# Side-chain edits in a minibinder against a LuxR family regulator

The starting design is a 72-residue minibinder that lays two helices against a LuxR family transcriptional regulator from Betaproteobacteria, or possibly one domain of it. All structures and binding outcomes here are predicted rather than measured.

Target: MDAIDTNLVFVIDDDDAFRRSLVFLLEDLDWRVEAFASAAEFLEVYPEPVAEAGCILLDIRMPLMSGMELQLKLNELGWITPIIFLTGHGDIEMAVQAMKLGAYGFLSKPFKDQVLLDEVAAAVRFAQQTRENLQRQQEAEEILARLSPREKQVANLLARGQSNRLIAQQLDISEKTVHIHRQNVMEKAEISSAAELAHLMLKADPHSLD

Starting binder: PEGLSGPELIEYQRELEAQLAEIAAQLERDLDGILAKVREGKGELSPDEWAEFNEIMARNSREPAEVKAQMR

The two are predicted to dock like this:
């Protein structure tokens, strides 16, 4: 379940010779490489996000749909895969704007082979970490979904360190009722302390205890 | 970190989120600065400005990852 590696690298560039040279270089490592001559060709094969996607190397200037237009489309489709733009010198303003829109990085042509490999490796590692964090968040969300609405209110105050007395006052219920909800929260979340509860709630939503 | 109370974990999380917000705000300011330089240079950057931009990119790759690792 948690064994999906983000080792798939996409190369999207309309220059046939350059695209082939990138594939050759990247396949020298343990990555799977798939290459496309256009944004449209990519979207036809991959209309939805792919869990194994660790990096998209994306030419900024391409006919019909530019790299930046593809970036926006991928964001709309829910892709969280890091995008590294490949740029010429005349494209720097677009590269800066792509970064403001969430691109992982860019490389200015010409670049040394090792610089490309290092950046792709960093992006793949970033993608793996992002997937692992999303899985932990989803697991925490599923656990917290077991709680009733009242139990969620009690859990929030309990995680903040409030006593049964203060919780009872704030929710306008008896301390006995708070005790029951507290026990149910601990049992349903499979935890044994308010600190564990706070950790679980913060994993599900970093702003849940603001 | 292990051994923190609920309130201590909340404060620790808040401090890490503030660090991420400042990193993002600094990146935005840095990119606006580079964009202004590109426009002054009519679409080009000098070698020194390229070096500055590359340093901004390297920090943006490294610093958020370091903070997010502490959130785990």
């Amino acid at each position: 379940m948690d064994a999906i590696d983000t080792n798939l690298v996409f190369v999207i560039d309309d220059d046939d010779a350059f695209r082939r040279s990138l594939v050759f270089l990247l396949e020298d490592l343990d990555w799977r490489v798939e290459a496309f001559a256009s944004a449209a060709e990519f979207l036809e094969v991959y209309p939805e996000p792919v869990a194994e996607a660790g990096c998209i190397l994306l030419d900024i200037r391409m006919p019909l749909m530019s790299g930046m237009e593809l970036q926006l489309k991928l964001n709309e489709l829910g892709w969280i895969t890091p995008i590294i733009f490949l740029t010429g010198h005349g494209d720097i303003e677009m590269a800066v704007q792509a970064m403001k829109l969430g691109a992982y990085g860019f490389l200015s042509k010409p670049f040394k082979d090792q610089v490309l490999l290092d950046e792709v490796a960093a992006a793949v590692r970033f993608a793996q970490q992002t997937r692992e964090n999303l899985q932990r968040q989803q697991e925490a969300e599923e656990i917290l979904a077991r709680l009733s609405p009242r139990e969620k209110q009690v859990a929030n105050l309990l995680a903040r360190g409030q006593s049964n007395r203060l919780i009872a006052q704030q929710l306008d219920i008896s301390e006995k009722t708070v005790h029951i909800h507290r026990q149910n929260v601990m049992e349903k979340a499979e935890i044994s302390s308010a600190a564990e509860l706070a950790h679980l709630m913060l994993k599900a939503d970093p702003h849940s205890l603001d | 970190p292990e051994g923190l109370s609920g309130p201590e974990l909340i404060e620790y999380q808040r401090e890490l989120e503030a660090q991420l917000a400042e990193i993002a705000a600094q990146l935005e300011r840095d990119l606006d600065g580079i964009l202004a330089k590109v426009r002054e240079g009519k679409g080009e950057l000098s070698p020194d400005e390229w070096a500055e931009f590359n340093e901004i990119m390297a920090r943006n790759s490294r610093e958020p990852a370091e903070v997010k690792a502490q959130m785990r």

Early in binder helix 1, P7, L9, I10 and Q13 meet a target surface formed by R160, G161, A195, L202 and L209. Further along, L31, L35 and V38 cover the target helix spanning I92 to K100, flanked by salt bridges from E28 and D32 to target K100 and from R39 to target E93. Binder helix 2 sets W50, F53 and M57 against the target's hydrophobic I92, V96, M99 and F106.

## E28K and L35A

The binder is altered by E28K and L35A, and its predicted grip loosens greatly. No reliable bound arrangement emerges. Lysine puts a positive charge where E28 paired with target K100, while alanine shortens a side chain that covered target E93 and V96. Either could be responsible, and the starting design remains the baseline.

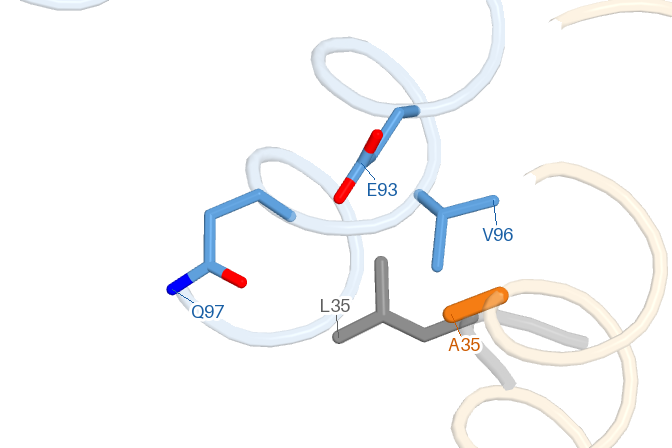
L35A, with the old side chain gray, the new one orange, and target E93, V96 and Q97 blue. These views use one predicted model apiece and draw its polar contacts as dashes; a bond that most other predictions lack is treated as absent in the text.

## R72H

Against the baseline, R72H is predicted to be equivalent. The binder's terminal arginine lies near the like-charged target R136, whereas histidine hydrogen-bonds to target N133. This seemingly favorable exchange brings no clear benefit and is not kept.

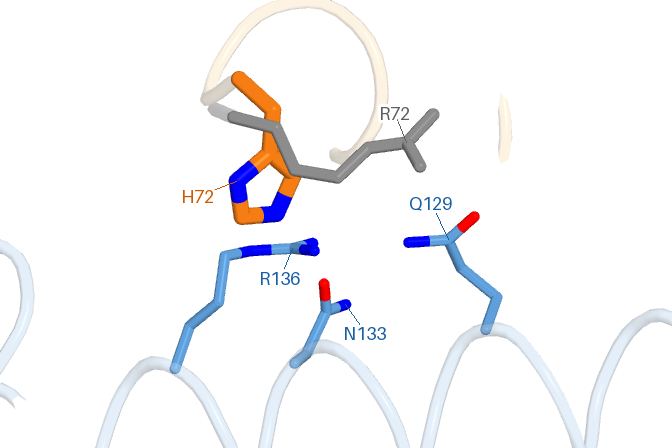
R72H with target Q129, N133 and R136.

## E17R

The E17R design is predicted to bind better than the baseline. On helix 1, glutamate only grazes target P206. Arginine rests against that proline and forms a salt bridge with target D210, so its reach and positive charge probably both help. Binder L9 also shifts from target A195 to A198 and H199. E17R is carried forward.

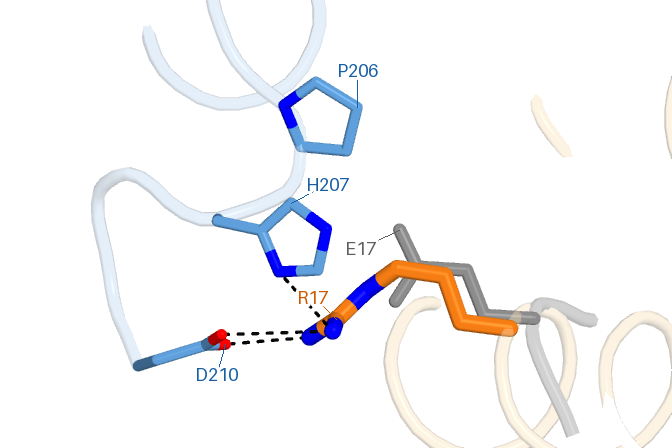
E17R with target P206, H207 and D210.

## N54Y

Helix 2 is altered by N54Y, and the modelled grip tightens. Neither asparagine nor tyrosine holds a steady target contact in this comparison, so the contacts leave the gain unexplained. N54Y joins the baseline.

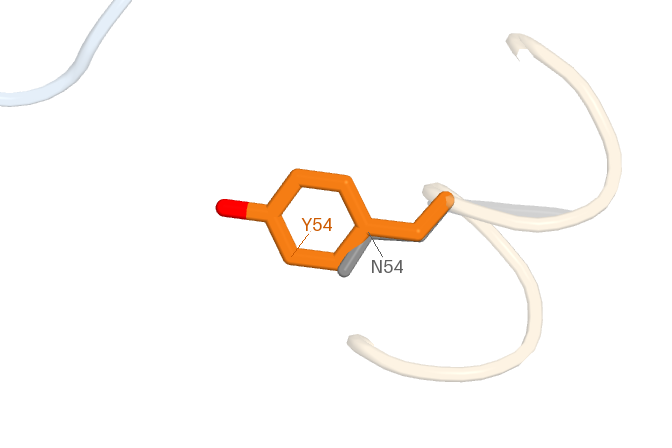
N54Y, with no target residue near enough to draw.

## M57I and R72V

Compared with the baseline, M57I with R72V is stronger in predicted binding. Isoleucine preserves methionine's contacts with target M99 and F106. Valine takes the binder's terminus away from target R136 and settles against H199, L202 and K203. This comparison alone cannot divide the credit, and both edits are kept.

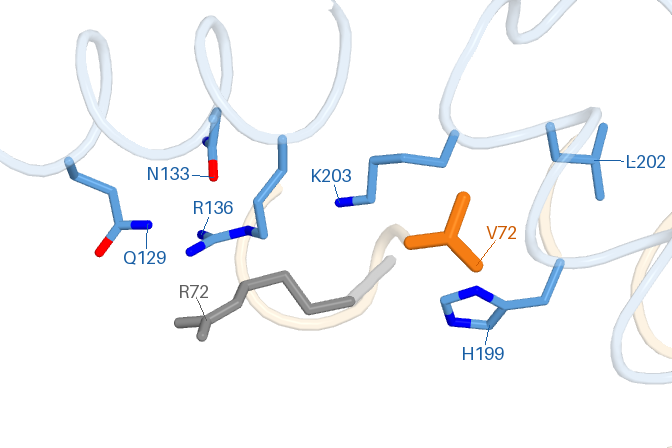
R72V with target R136, H199, L202 and K203.

## E28S and D32N

The design with E28S and D32N is computed to bind about as well as the baseline. Serine gives up a marginal contact with target K100, and asparagine replaces the salt bridge to that lysine with a hydrogen bond. A neutral polar partner appears adequate here. Neither edit is retained.

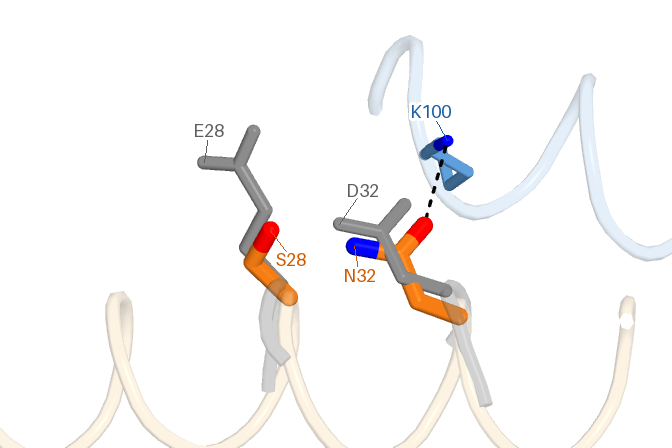
D32N and E28S with target K100.

## I57M

The reversal I57M leaves the predicted grip as it was. Methionine still meets target M99, though it loses isoleucine's contact with F106. This points to R72V as the likelier source of the earlier paired gain. The baseline keeps I57.

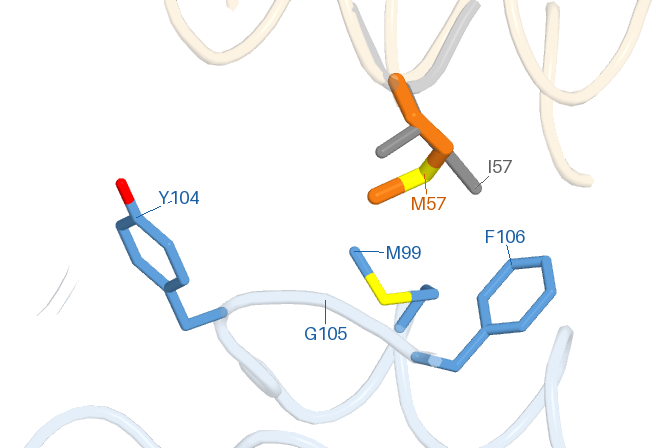
I57M with target M99, Y104, G105 and F106.

## Q13I and Y54Q

Set against the baseline, Q13I with Y54Q is equivalent in modelled binding. Isoleucine extends from target L202 to P206, while glutamine only brushes target F106, which Y54 contacts in the current baseline. Binder R17 gains a hydrogen bond to target H207, but V72 loses its packing. Gains and losses may cancel, and the baseline stands.

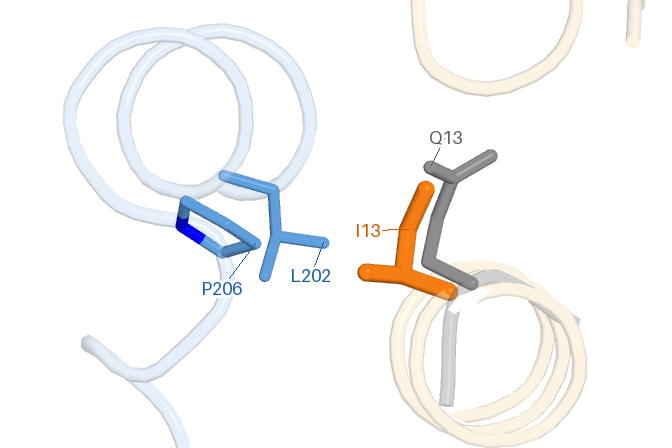
Q13I with target L202 and P206.

## S61H

For the S61H design, computed binding is better than the baseline's. Serine on helix 2 scarcely reaches target Y104. Histidine lies against this loop residue and hydrogen-bonds to its backbone, suggesting that a larger polar ring spans a gap that serine leaves open. S61H is adopted.

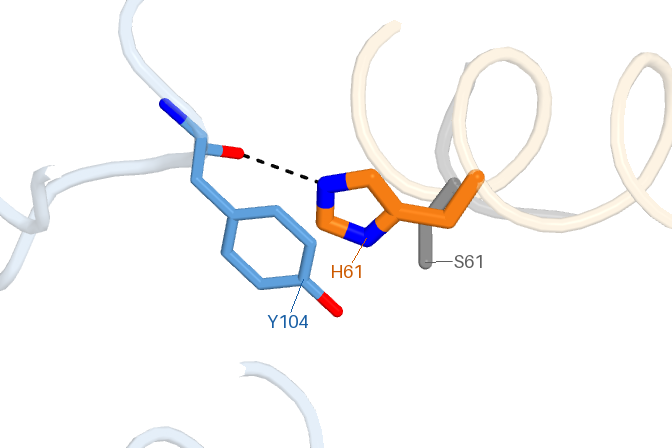
S61H with target Y104.

## I10L

The binder is altered by I10L, with its expected grip essentially unchanged. Leucine maintains the contacts with target R160 and L209 and adds L202. The site seems to accept either hydrophobic shape, and I10 stays.

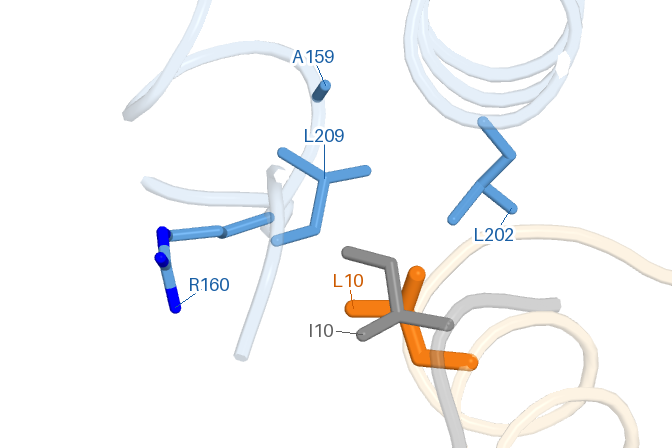
I10L with target A159, R160, L202 and L209.

## L4Y and G43M

Relative to the baseline, L4Y with G43M is far weaker in predicted binding. The original loop residues only skim the target, L4 at A195 and G43 at I92, and the edited binder cannot be placed with confidence. Added bulk or the loss of glycine's backbone freedom might be responsible, but neither edit is isolated. Both are dropped.

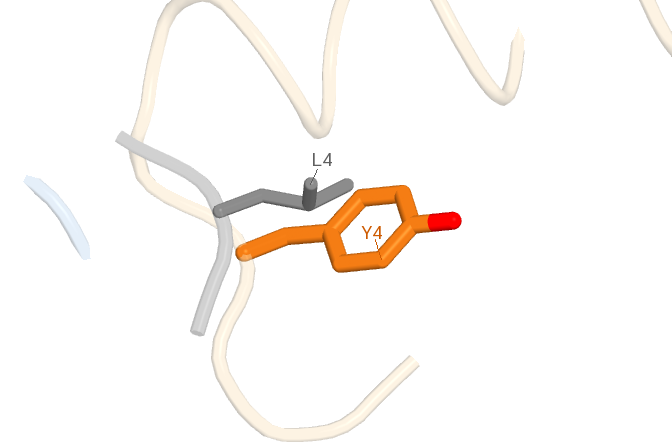
L4Y, with no target residue near enough to draw.

## W50V and V72L

The design with W50V and V72L is predicted to match the baseline. Valine loses tryptophan's contacts with target I92 and F106, while binder F53 picks up target I92 and A95, perhaps compensating. The terminal leucine leaves target H199, L202 and K203 for glancing contacts around N133. Neither edit is kept.

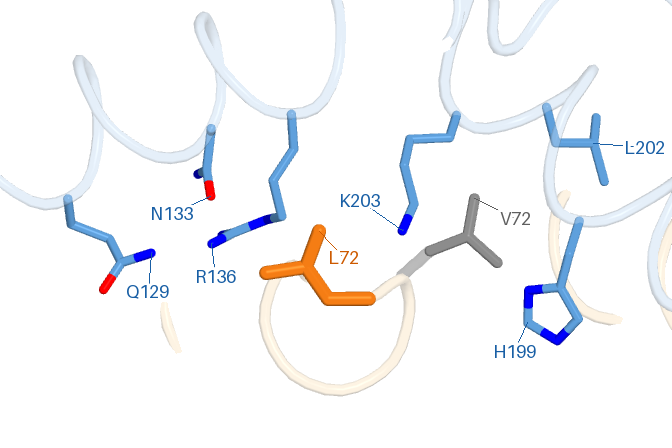
V72L with target N133, R136, H199, L202 and K203.

## P7A and L31W

Helix 1 is altered by P7A and L31W, and the modelled grip loosens. Proline fits against target R160 and G161, whereas alanine merely grazes A159 and R160. Tryptophan retains leucine's contacts with target M99 and K100, and binder I34 gains target V96, but F53 and I57 both lose target M99. The loss may reflect the missing proline, crowding of helix 2 by the large ring, or both. The baseline stands.

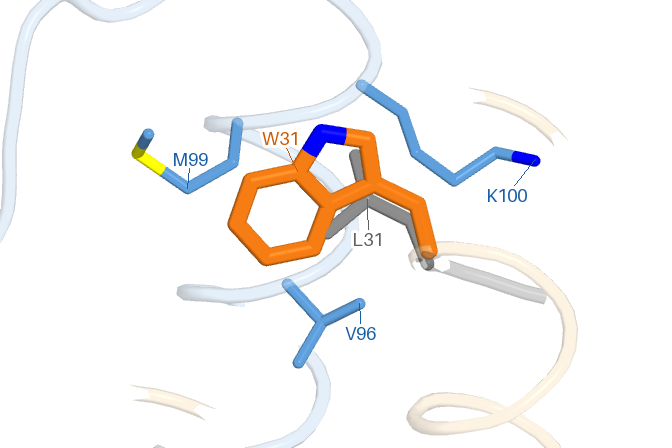
L31W with target V96, M99 and K100.

## Q13H

Against the baseline, Q13H is equivalent in computed binding. Histidine rests on target L202 as glutamine does, while binder V72 loses its contacts at no evident cost. Q13 is retained.

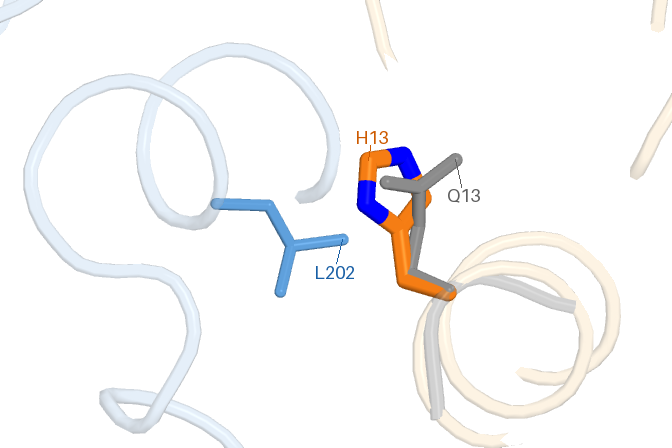
Q13H with target L202.

## L27Y and W50M

The design with L27Y and W50M is predicted to bind better than the baseline. Tyrosine lightly touches target M99, where leucine had no lasting contact, and methionine preserves tryptophan's contacts with target I92 and F106. Binder F53 gains target A95 as V38 loses target I92. A flexible methionine may let this hydrophobic cluster settle more favorably, but neither edit can be credited alone. Both are carried forward.

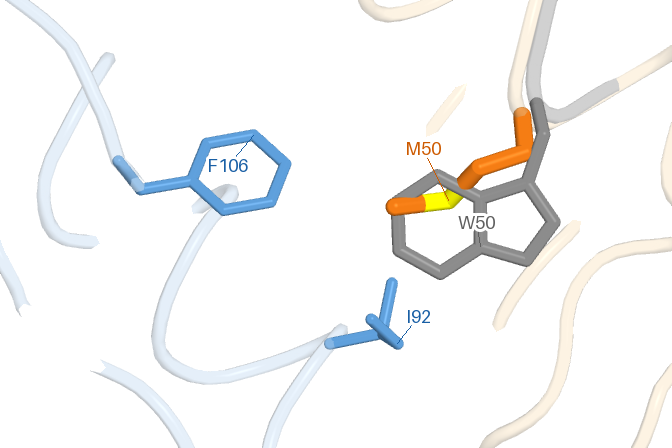
W50M with target I92 and F106.

## V72Q

The terminus is altered by V72Q, and the predicted grip holds level. Glutamine trades packing against target H199, L202 and K203 for a hydrogen bond to R136. Binder V38 regains target I92, while L9 and R17 lose target L202 and H207, respectively. V72 stays, although its contacts appear dispensable.

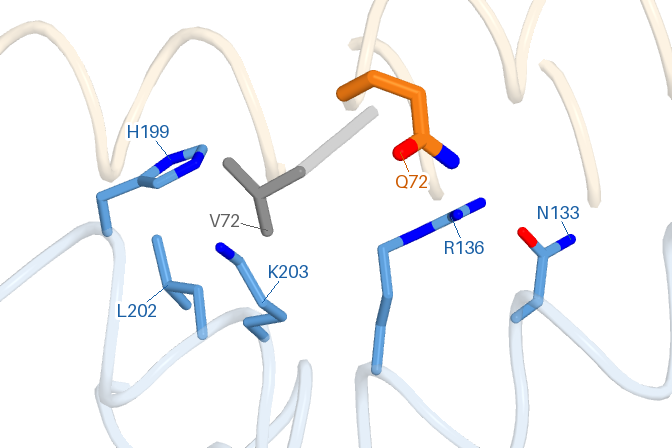
V72Q with target N133, R136, H199, L202 and K203.

## I10N and V38E

Compared with the baseline, I10N with V38E is equivalent in expected binding. Asparagine exchanges target R160 for L202 and adds a hydrogen bond to the backbone of L209. Glutamate reaches target I92 but sits near the like-charged E93, against which binder R39 no longer packs. Binder P7 and Q13 also lose contacts. New hydrogen bonds, from E44 to target H89 and from Y54 to the backbone of target S108, may offset these costs. Neither edit is adopted.

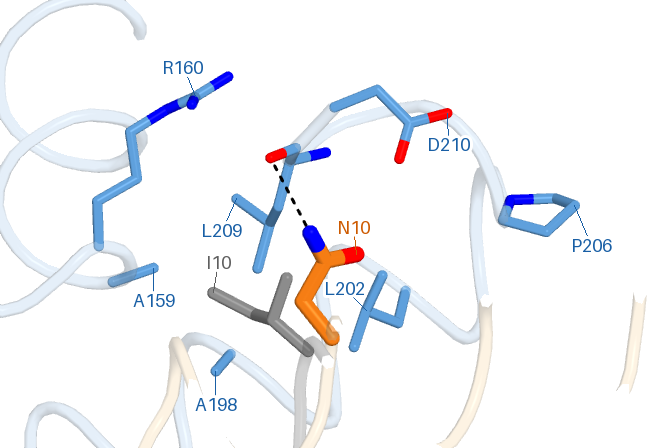
I10N with target R160, L202 and L209.

## The final design and what the target favors

The best design carries E17R, L27Y, W50M, N54Y, M57I, S61H and R72V. It is predicted to bind far better than the start, with a confidently modelled interface.

Final binder: PEGLSGPELIEYQRELRAQLAEIAAQYERDLDGILAKVREGKGELSPDEMAEFYEIIARNHREPAEVKAQMV

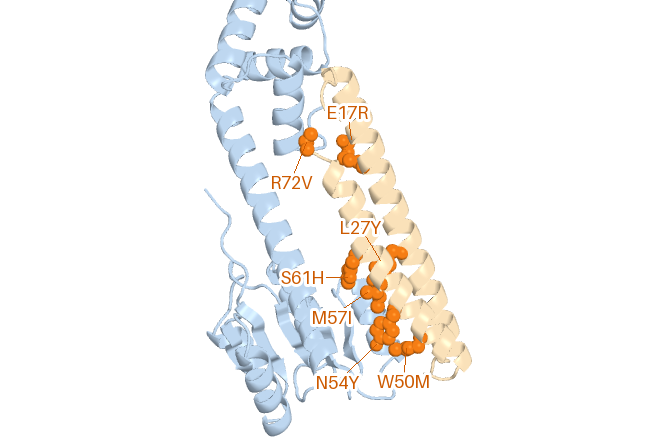
The final complex, with the target pale blue, the binder pale orange, and side chains that differ from the start as orange spheres.

The predictions favor hydrophobic coverage of target I92, A95, V96, M99 and F106, supplied by binder L31, L35, L45, M50, F53, Y54 and I57. Methionine also serves at 57, and the benefit of M50 is seen only together with Y27. On the other surface, binder P7, L9, I10 and Q13 cover the region around target R160, L202 and L209, with some latitude at 10 and 13.

Among polar contacts, the predictions favor a long positive side chain at binder position 17, facing target D210, and a hydrogen-bonding ring at 61, beside target Y104. Acidic or neutral polar residues at 28 and 32 both suit target K100. Valine appears preferable to arginine at 72, but glutamine does as well as valine, so no particular terminal contact seems required.

The combinations to avoid are a positive charge at 28 with a shortened side chain at 35, alanine at 7 with a bulky ring at 31, and larger residues at loop positions 4 and 43. Each weakens predicted binding as a pair, with the share of its individual edits unresolved.